Refining a minibinder against a Bacteroidales TIGR02757 family protein

Target sequence: MEFKKRHVPLKGVLDELTVTYNIPAFIETDPIQFPRRFTNLKDIEISALLTSVITWGKRNLILRDAERMHQMMGDSPYNYIMNREWEVLKDSGKNIHRTFFERDMWNICRGLYHYYLENETLESLFLTDGILSGLDKLSGLMNTRHISSPQTKSPCKRSNLMLRWLVRNDGIVDMGVWKNISPAQLIIPLDVHVARISRLVWDDLPKTERLSTALIITNHLSKLCPEDPCKYDFALFGFGEEQRRTMSGKIIL

Starting binder sequence: MSELEIKIQRLTAVMDFSNMLIDNLEKRGLKEEADDLKDILQFLKILKDRFRKAVRELEREEAARQ

Predicted complex (target, then binder):
């Protein structure tokens, strides 16, 4: 069959890319495999938060360090939190992943402990005043530089990745366990691949990779799919990772 | 769908997006970026043709076993 150049709308091309990356095999090499181990909501939430917070850097190291962190928590992250097994991490400078130290995990676990004493789900943080307010509340609760607030103009990539995992429900990769937040309200998890590819698509992006850039990209995606703009994270990230590996002489498909 | 057919589908989607980006970059005067994608696109075309040939070989082998 002869290859033919066509004027395919951007939505059509991004939909094609999404379909080819958003497949069950994606789970086997992605950090989402960790919260997917659990069925209890609080176990899922704790696993998703802690896994997402270390989701930066080399994928093989992310997976290695997420595995080690889950070995610390055992069969129930919720029981680990509520039985205060994390107290041994206090003031420890030992690293878990890059510059995420045991004392950072201690701060997050302490925040989760106090939160679950009075609340049934982390979803509640996002229900009253929207996503940005919820991201700020989450940051304040955990008291670590590794969980950024949008008030600092951070795109909050790692927290928005957690939101994508927990909110989107298309039955393939994302878990969709949070039923009261619409995928339409999500903000794209702005990583280096998404940012680089988005600059090839749109010419109205700020040069910095801050919150405003994430919001502008999300708005563009919402025009293509208002009900689920962040499904295109699979397309932009997948193409960007593929392009980078091809340029380096590594071919991964 | 076989593993090779999945790779062909992905290559097709990647090539379609690459063509759109090339057109967009040329309109914006970003010639160097467009040329880089053209080189990648040519390589992907060769790779896709190799995968299509491999699928045809497997189909012939399966038909011969029937």
């Amino acid at each position: 069959m002869e290859f033919k150049k066509r004027h395919v709308p951007l939505k059509g091309v991004l939909d094609e890319l999404t379909v080819t990356y958003n497949i069950p095999a994606f789970i086997e090499t992605d950090p989402i495999q960790f919260p997917r181990r659990f069925t209890n909501l609080k176990d899922i939430e704790i696993s998703a938060l802690l896994t997402s917070v270390i989701t930066w850097g080399k994928r093989n190291l992310i997976l290695r360090d997420a595995e080690r962190m889950h070995q610390m928590m055992g069969d129930s992250p919720y029981n680990y939190i509520m039985n205060r097994e994390w107290e041994v991490l206090k003031d420890s400078g030992k690293n878990i992943h890059r510059t995420f130290f045991e004392r950072d995990m201690w701060n997050i676990c302490r925040g989760l402990y106090h939160y679950y004493l009075e609340n049934e789900t982390l979803e509640s943080l996002f229900l009253t005043d929207g996503i940005l307010s919820g991201l700020d509340k989450l940051s304040g609760l955990m008291n670590t530089r590794h969980i950024s607030s949008p008030q600092t103009k951070s795109p909050c990539k790692r927290s928005n990745l957690m939101l994508r995992w927990l909110v989107r429900n298309d039955g393939i990769v994302d878990m969709g366990v949070w039923k009261n937040i619409s995928p339409a309200q999500l903000i794209i998890p702005l990583d280096v691949h998404v940012a680089r590819i988005s600059r090839l698509v749109w010419d109205d992006l700020p040069k910095t990779e801050r919150l405003s850039t994430a919001l502008i990209i999300t708005n563009h995606l919402s025009k293509l799919c208002p009900e689920d703009p962040c499904k295109y994270d699979f397309a932009l990230f997948g193409f960007g990772e593929e392009q980078r590996r091809t340029m380096s002489g590594k071919i991964i498909l | 769908m076989s593993e090779l057919e999945i790779k062909i589908q992905r290559l097709t989607a990647v090539m379609d997006f690459s063509n759109m980006l090339i057109d967009n970059l040329e309109k914006r005067g970003l010639k160097e970026e467009a040329d880089d994608l053209k080189d990648i696109l040519q390589f992907l075309k060769i790779l896709k043709d190799r995968f299509r040939k491999a699928v045809r070989e497997l189909e012939r082998e399966e038909a011969a076993r029937q």

The target is a TIGR02757 family protein from Bacteroidales, and the 66-residue binder meets it with two helices. The site includes the target's nonpolar V13, L14, L17, I197, L200, V201 and F239, its acidic E16 and E242, and loops at both ends of its chain.

All structures and outcomes here come from computation, with no affinity measured. Each step alters the working design, the best so far. Swapped residues belong to the binder, and their contact partners to the target.

1. Problem: Neither I6 nor N19 touches the target steadily. What do I6->E and N19->Q do? Solution: The pair is predicted to be deleterious and is dropped. Neither new residue finds a steady partner, while binder R10 loses its hydrogen bond to T20 and its contact with L253. Contacts at the swapped positions do not explain this.

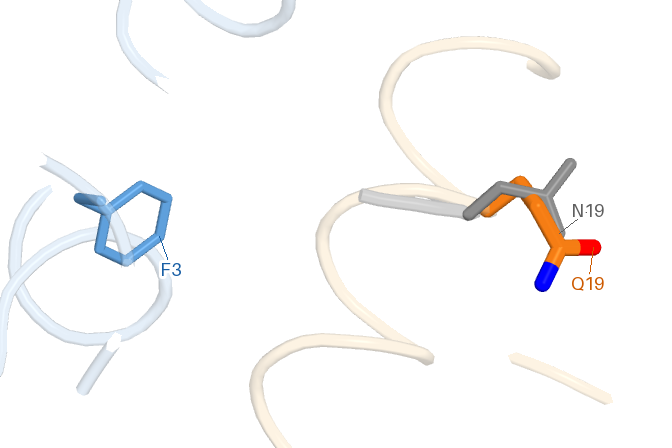
N19->Q near target F3, with the old side chain gray, the new one orange and the target blue. Throughout, dashed lines are the polar contacts of just the one model drawn; the text counts only contacts that most of the models share.

2. Problem: A13 lies against E16 and L17, V14 meets F239, Q9 grazes V19 and T20, and N19 is free. How do Q9->H, A13->F, V14->L and N19->R fare? Solution: They are predicted to be strongly deleterious and are discarded. No reliable complex emerges. Phenylalanine may be too bulky at position 13, though no swap is tested alone.

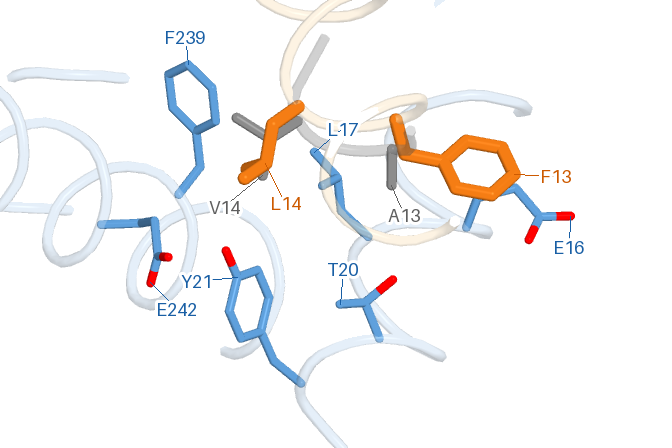
A13->F and V14->L near target E16, L17 and F239.

3. Problem: F17 nestles among V13, L14, L17, I197, V201 and F239, while L25 meets L200 and F51 brushes L253. What follows from F17->Y, L25->P and F51->W? Solution: The set is predicted to be strongly deleterious, so the working design stands. The binder's placement becomes uncertain. A hydroxyl in a nonpolar pocket and a proline within a helix are both plausible causes.

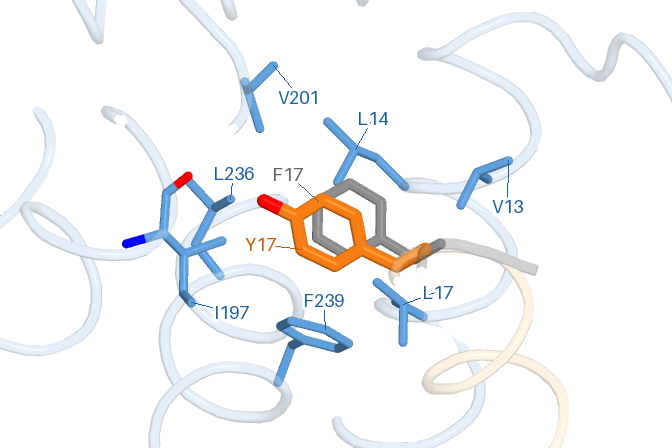
F17->Y, overlaid on the earlier pose, among target V13, L17, V201 and F239.

4. Problem: R10 hydrogen-bonds to the T20 backbone and rests on T20, Y21 and L253, and F17 occupies its pocket. What about R10->W and F17->I? Solution: This pair is predicted to be strongly deleterious and is rejected. With no dependable structure, one can only infer that isoleucine underfills the pocket or that tryptophan suits arginine's place poorly.

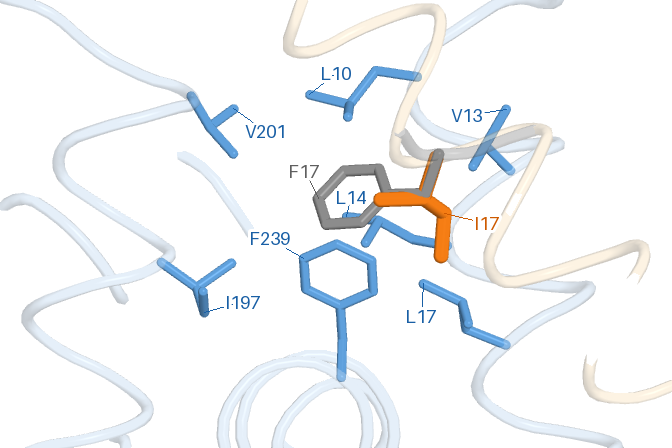
F17->I, overlaid on the earlier pose, among target L14, I197, V201 and F239.

5. Problem: R10 bonds to T20, D16 sits near the like-charged E16, I40 meets T246 and M247, and R52 has no steady partner. How do R10->K, D16->N, I40->Y and R52->L fare? Solution: The combination is predicted to be strongly deleterious and is dropped. The binder cannot be placed reliably, so contacts offer no explanation.

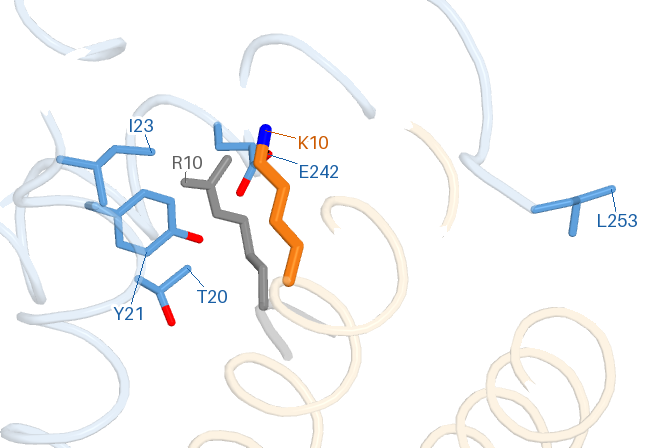
R10->K near target T20, Y21 and E242.

6. Problem: A13 touches E16 and L17, and I40 touches T246 and M247. What do A13->I and I40->V change? Solution: They are predicted to be roughly neutral, and the starting design stays. Both new residues keep the same partners, although binder R10 loses its T20 hydrogen bond and Y21 contact. Both positions seem to allow some variation in aliphatic size.

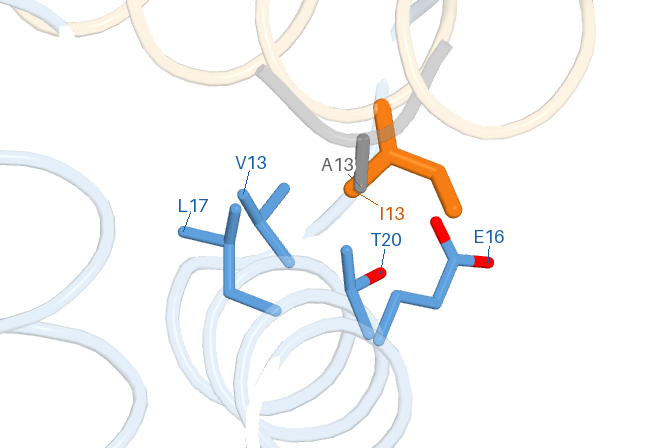
A13->I beside target E16 and L17.

7. Problem: T12 has no steady partner, D16 faces E16, and L37 skims Q243. What comes of T12->I, D16->N and L37->Q? Solution: The swaps are predicted to be beneficial, and all three enter the working design. I12 lies against M1, E2 and F3, N16 hydrogen-bonds to E16 and the K4 backbone, and Q37 hydrogen-bonds to Q243. Relieving charge repulsion and engaging the target's N-terminal loop probably help, but the credit cannot be divided.

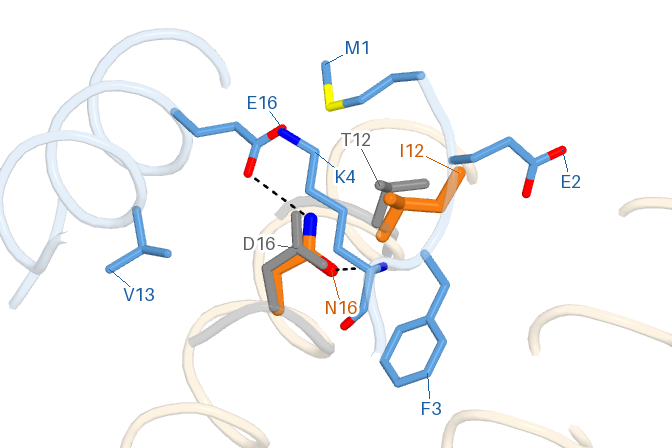
D16->N and T12->I near target M1, E2, F3, K4 and E16.

8. Problem: A13 rests on E16 and L17, and N24 hydrogen-bonds to the backbone of L200 and V201. What is the effect of A13->T and N24->L? Solution: It is predicted to be strongly deleterious, and neither is kept. T13 retains alanine's partners, but L24 only grazes V201. Leucine's side chain cannot hydrogen-bond, the likely cost. Binder R10 and N16 also lose bonds to the target backbone.

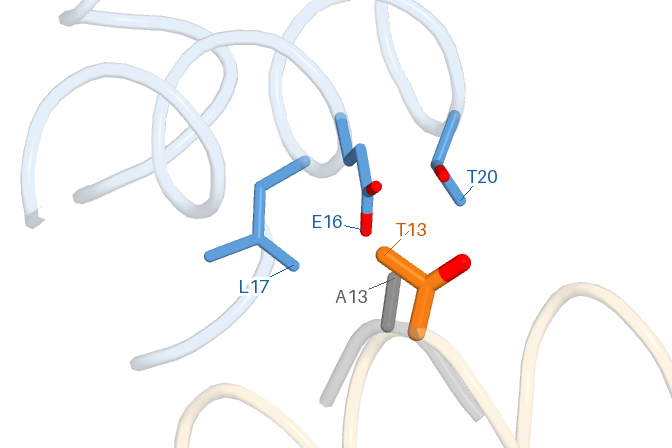
A13->T beside target E16, L17 and T20.

9. Problem: V14 touches F239, while R28 bonds to the backbone of R199 and L200 and leans on D203. How do V14->W and R28->Y fare? Solution: Together they are predicted to be strongly deleterious and are discarded. W14 hydrogen-bonds to Y21 and meets F239 and E242, and Y28 bonds to the V201 backbone. However, arginine's bonds disappear, as do those from binder N24 to L200 and Q37 to Q243. The large rings may disturb more than they add.

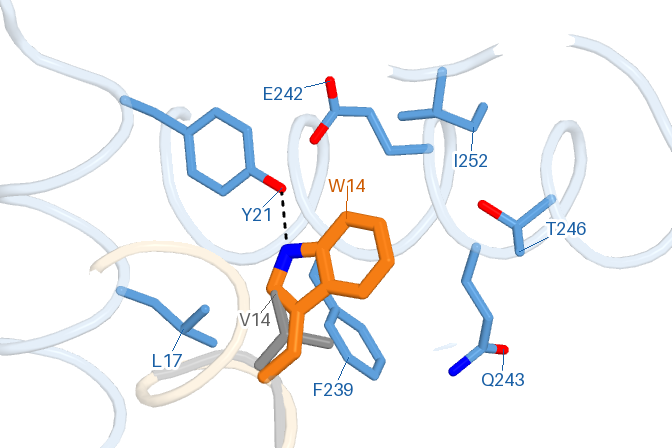
V14->W near target Y21, F239 and E242.

10. Problem: R28 holds the R199 and L200 backbone, and F51 now rests on L253. What do R28->Q and F51->Y bring? Solution: The result is predicted to be strongly deleterious, leaving the working design unchanged. Y51 bonds to the L253 backbone, but Q28 merely brushes L200 and D203. As in step 9, losing arginine's reach and hydrogen bonds is a plausible cause.

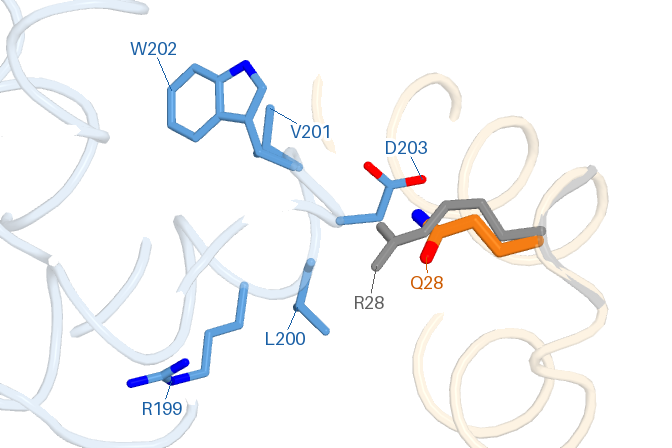
R28->Q near target R199, L200 and D203.

11. Problem: I40 now contacts Q243 and M247, and F43 contacts T246. What happens with I40->V and F43->M? Solution: The step is predicted to be about neutral and is not adopted. Both replacements keep those partners, suggesting that other nonpolar side chains can serve here.

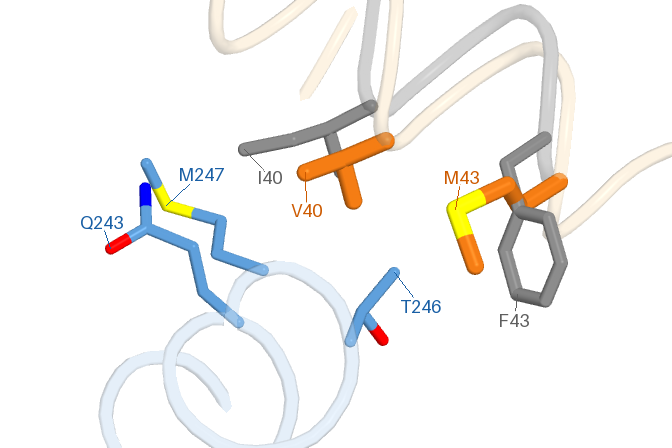
I40->V and F43->M beside target Q243, T246 and M247.

12. Problem: R10 bonds to T20, N16 to K4 and E16, and N24 to L200 and V201. Where do R10->K, N16->D and N24->A lead? Solution: They are predicted to be strongly deleterious and are dropped. K10 forms a salt bridge with E242 and D16 with R6, but D16 again faces the negative E16, and A24 has no steady partner. Repulsion and lost backbone bonds probably outweigh the salt bridges.

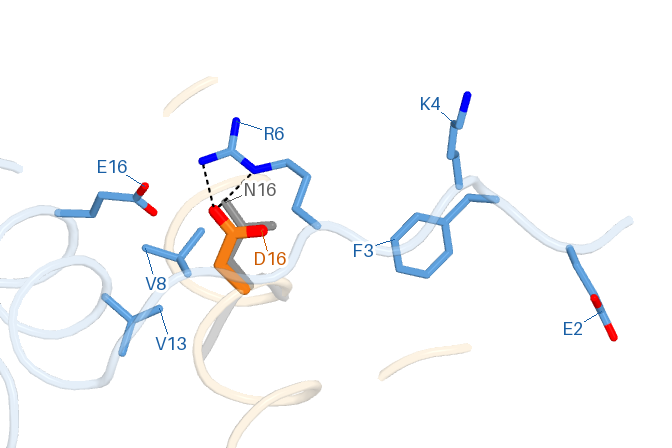
N16->D near target K4, R6 and E16.

13. Problem: V14 meets F239, F17 fills its pocket, Q37 bonds to Q243, and L44 skims T246. What of V14->A, F17->W, Q37->R and L44->Q? Solution: This set is predicted to be strongly deleterious and is rejected. No trustworthy arrangement results. Tryptophan may overfill the pocket, though the other swaps could contribute.

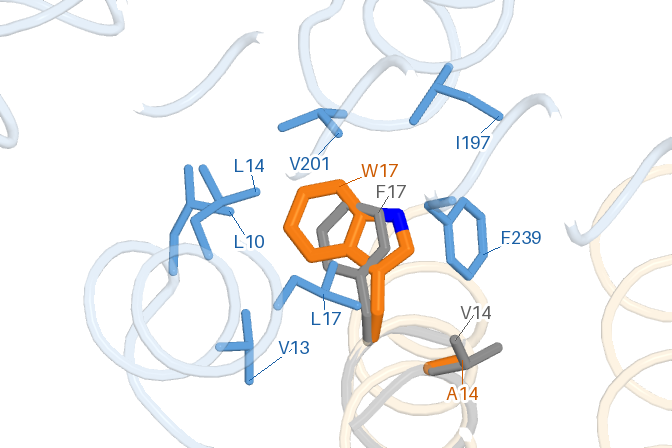
F17->W and V14->A, overlaid on the earlier pose, near target L17, V201 and F239.

14. Problem: Next to the pocket-bound F17, L21 touches L200, V201 and F239, while F51 meets L253. How do F17->R, L21->I and F51->A fare? Solution: The trio is predicted to be strongly deleterious, and none is retained. The modelled complex is unreliable, plausibly because burying arginine's charge among nonpolar residues is costly.

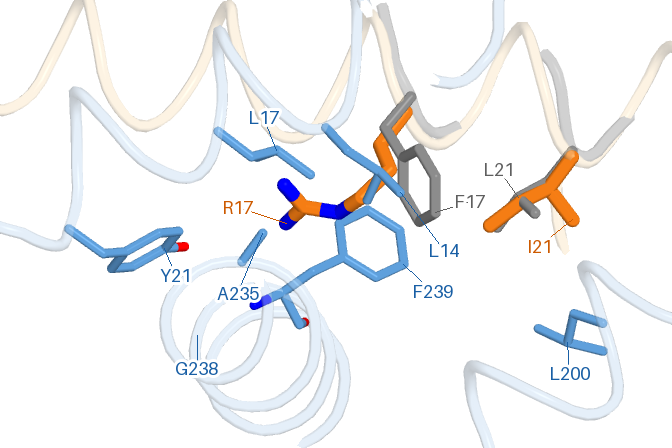
F17->R and L21->I, overlaid on the earlier pose, near target L17, L200 and F239.

15. Problem: M20 lies on L10 and V13, and D36 has no steady partner. What do M20->Y and D36->F do? Solution: The pair is predicted to be beneficial and joins the working design. Y20 keeps methionine's partners, F36 reaches M247, and binder R10 and L11 regain L253. Wider nonpolar coverage may explain the gain, though neither swap is isolated.

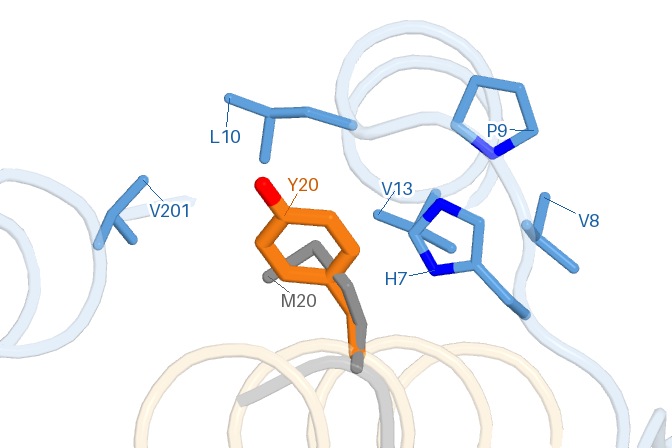
M20->Y beside target L10 and V13.

16. Problem: R10 bonds to the backbone of T20 and L253, and L21 sits against L200, V201 and F239. What follows from R10->V and L21->R? Solution: The change is predicted to be strongly deleterious and is discarded. The binder has no dependable placement. Arginine probably suits the nonpolar patch poorly, and valine cannot supply polar contacts at position 10.

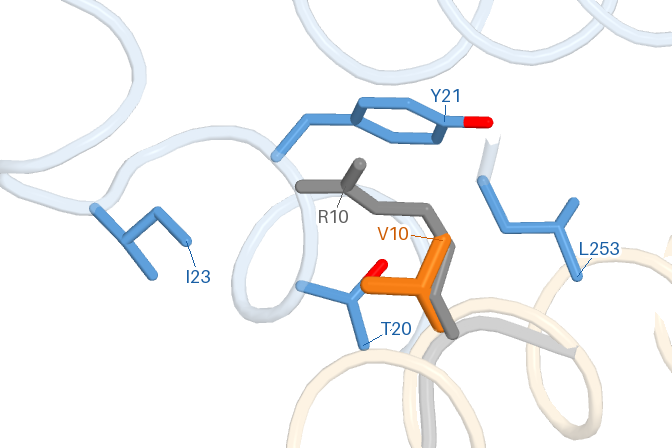
R10->V, overlaid on the earlier pose, near target T20, Y21 and L253.

17. Problem: R10 bonds to T20 and L253, V14 touches F239, N19 now bonds to the K4 and K5 backbone, and I40 meets Q243. How do R10->K, V14->L, N19->Q and I40->Y fare? Solution: They are predicted to be beneficial, and all are kept. K10 trades backbone bonds for a salt bridge with E242, binder L14 covers F239 and E242, Q19 rests on F3 and K5, and Y40 spans F239, Q243, T246 and M247. Fuller contact along that last target helix is a likely reason. Each swap appeared earlier in a deleterious set, so a group's outcome need not apply to its members.

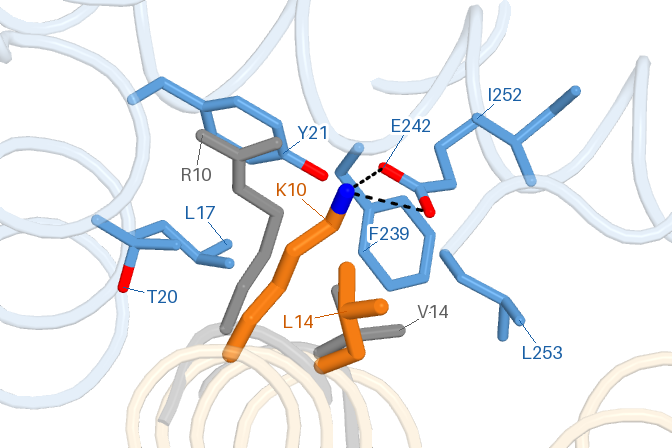
R10->K and V14->L near target T20, Y21, F239 and E242.

The best design combines steps 7, 15 and 17. It is predicted to be far better than the start, with a confidently modelled interface.

Final binder sequence: MSELEIKIQKLIALMNFSQYLIDNLEKRGLKEEADFQKDYLQFLKILKDRFRKAVRELEREEAARQ

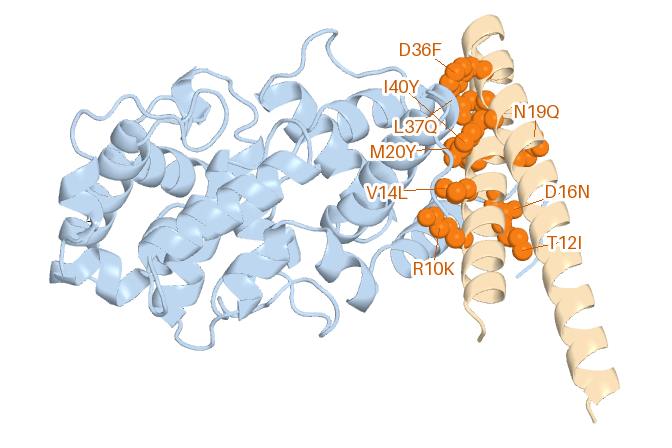
The final complex, with the target pale blue, the binder pale orange and side chains that differ from the start as orange spheres.

The predictions favor a nonpolar center on the binder's first helix, with F17 in the pocket, L21 beside it, and an aliphatic residue such as leucine at 14. They also favor N24 and R28, which hydrogen-bond to the target backbone from R199 to V201. Every step replacing binder residue 17, 21, 24 or 28 is predicted to be strongly deleterious, although each includes other swaps.

Around that center, the favored binder has lysine or arginine at 10, isoleucine at 12 against the target's N-terminal loop, neutral asparagine at 16 facing target E16, and tyrosine at 20. On its second helix, Q37 bonds to target Q243, and aromatic residues at 36 and 40 cover target Q243 and M247. The predictions argue against charge at 17 or 21, resizing F17, an acid at 16, proline within the first helix, and giving up the backbone bonds made by 24 and 28.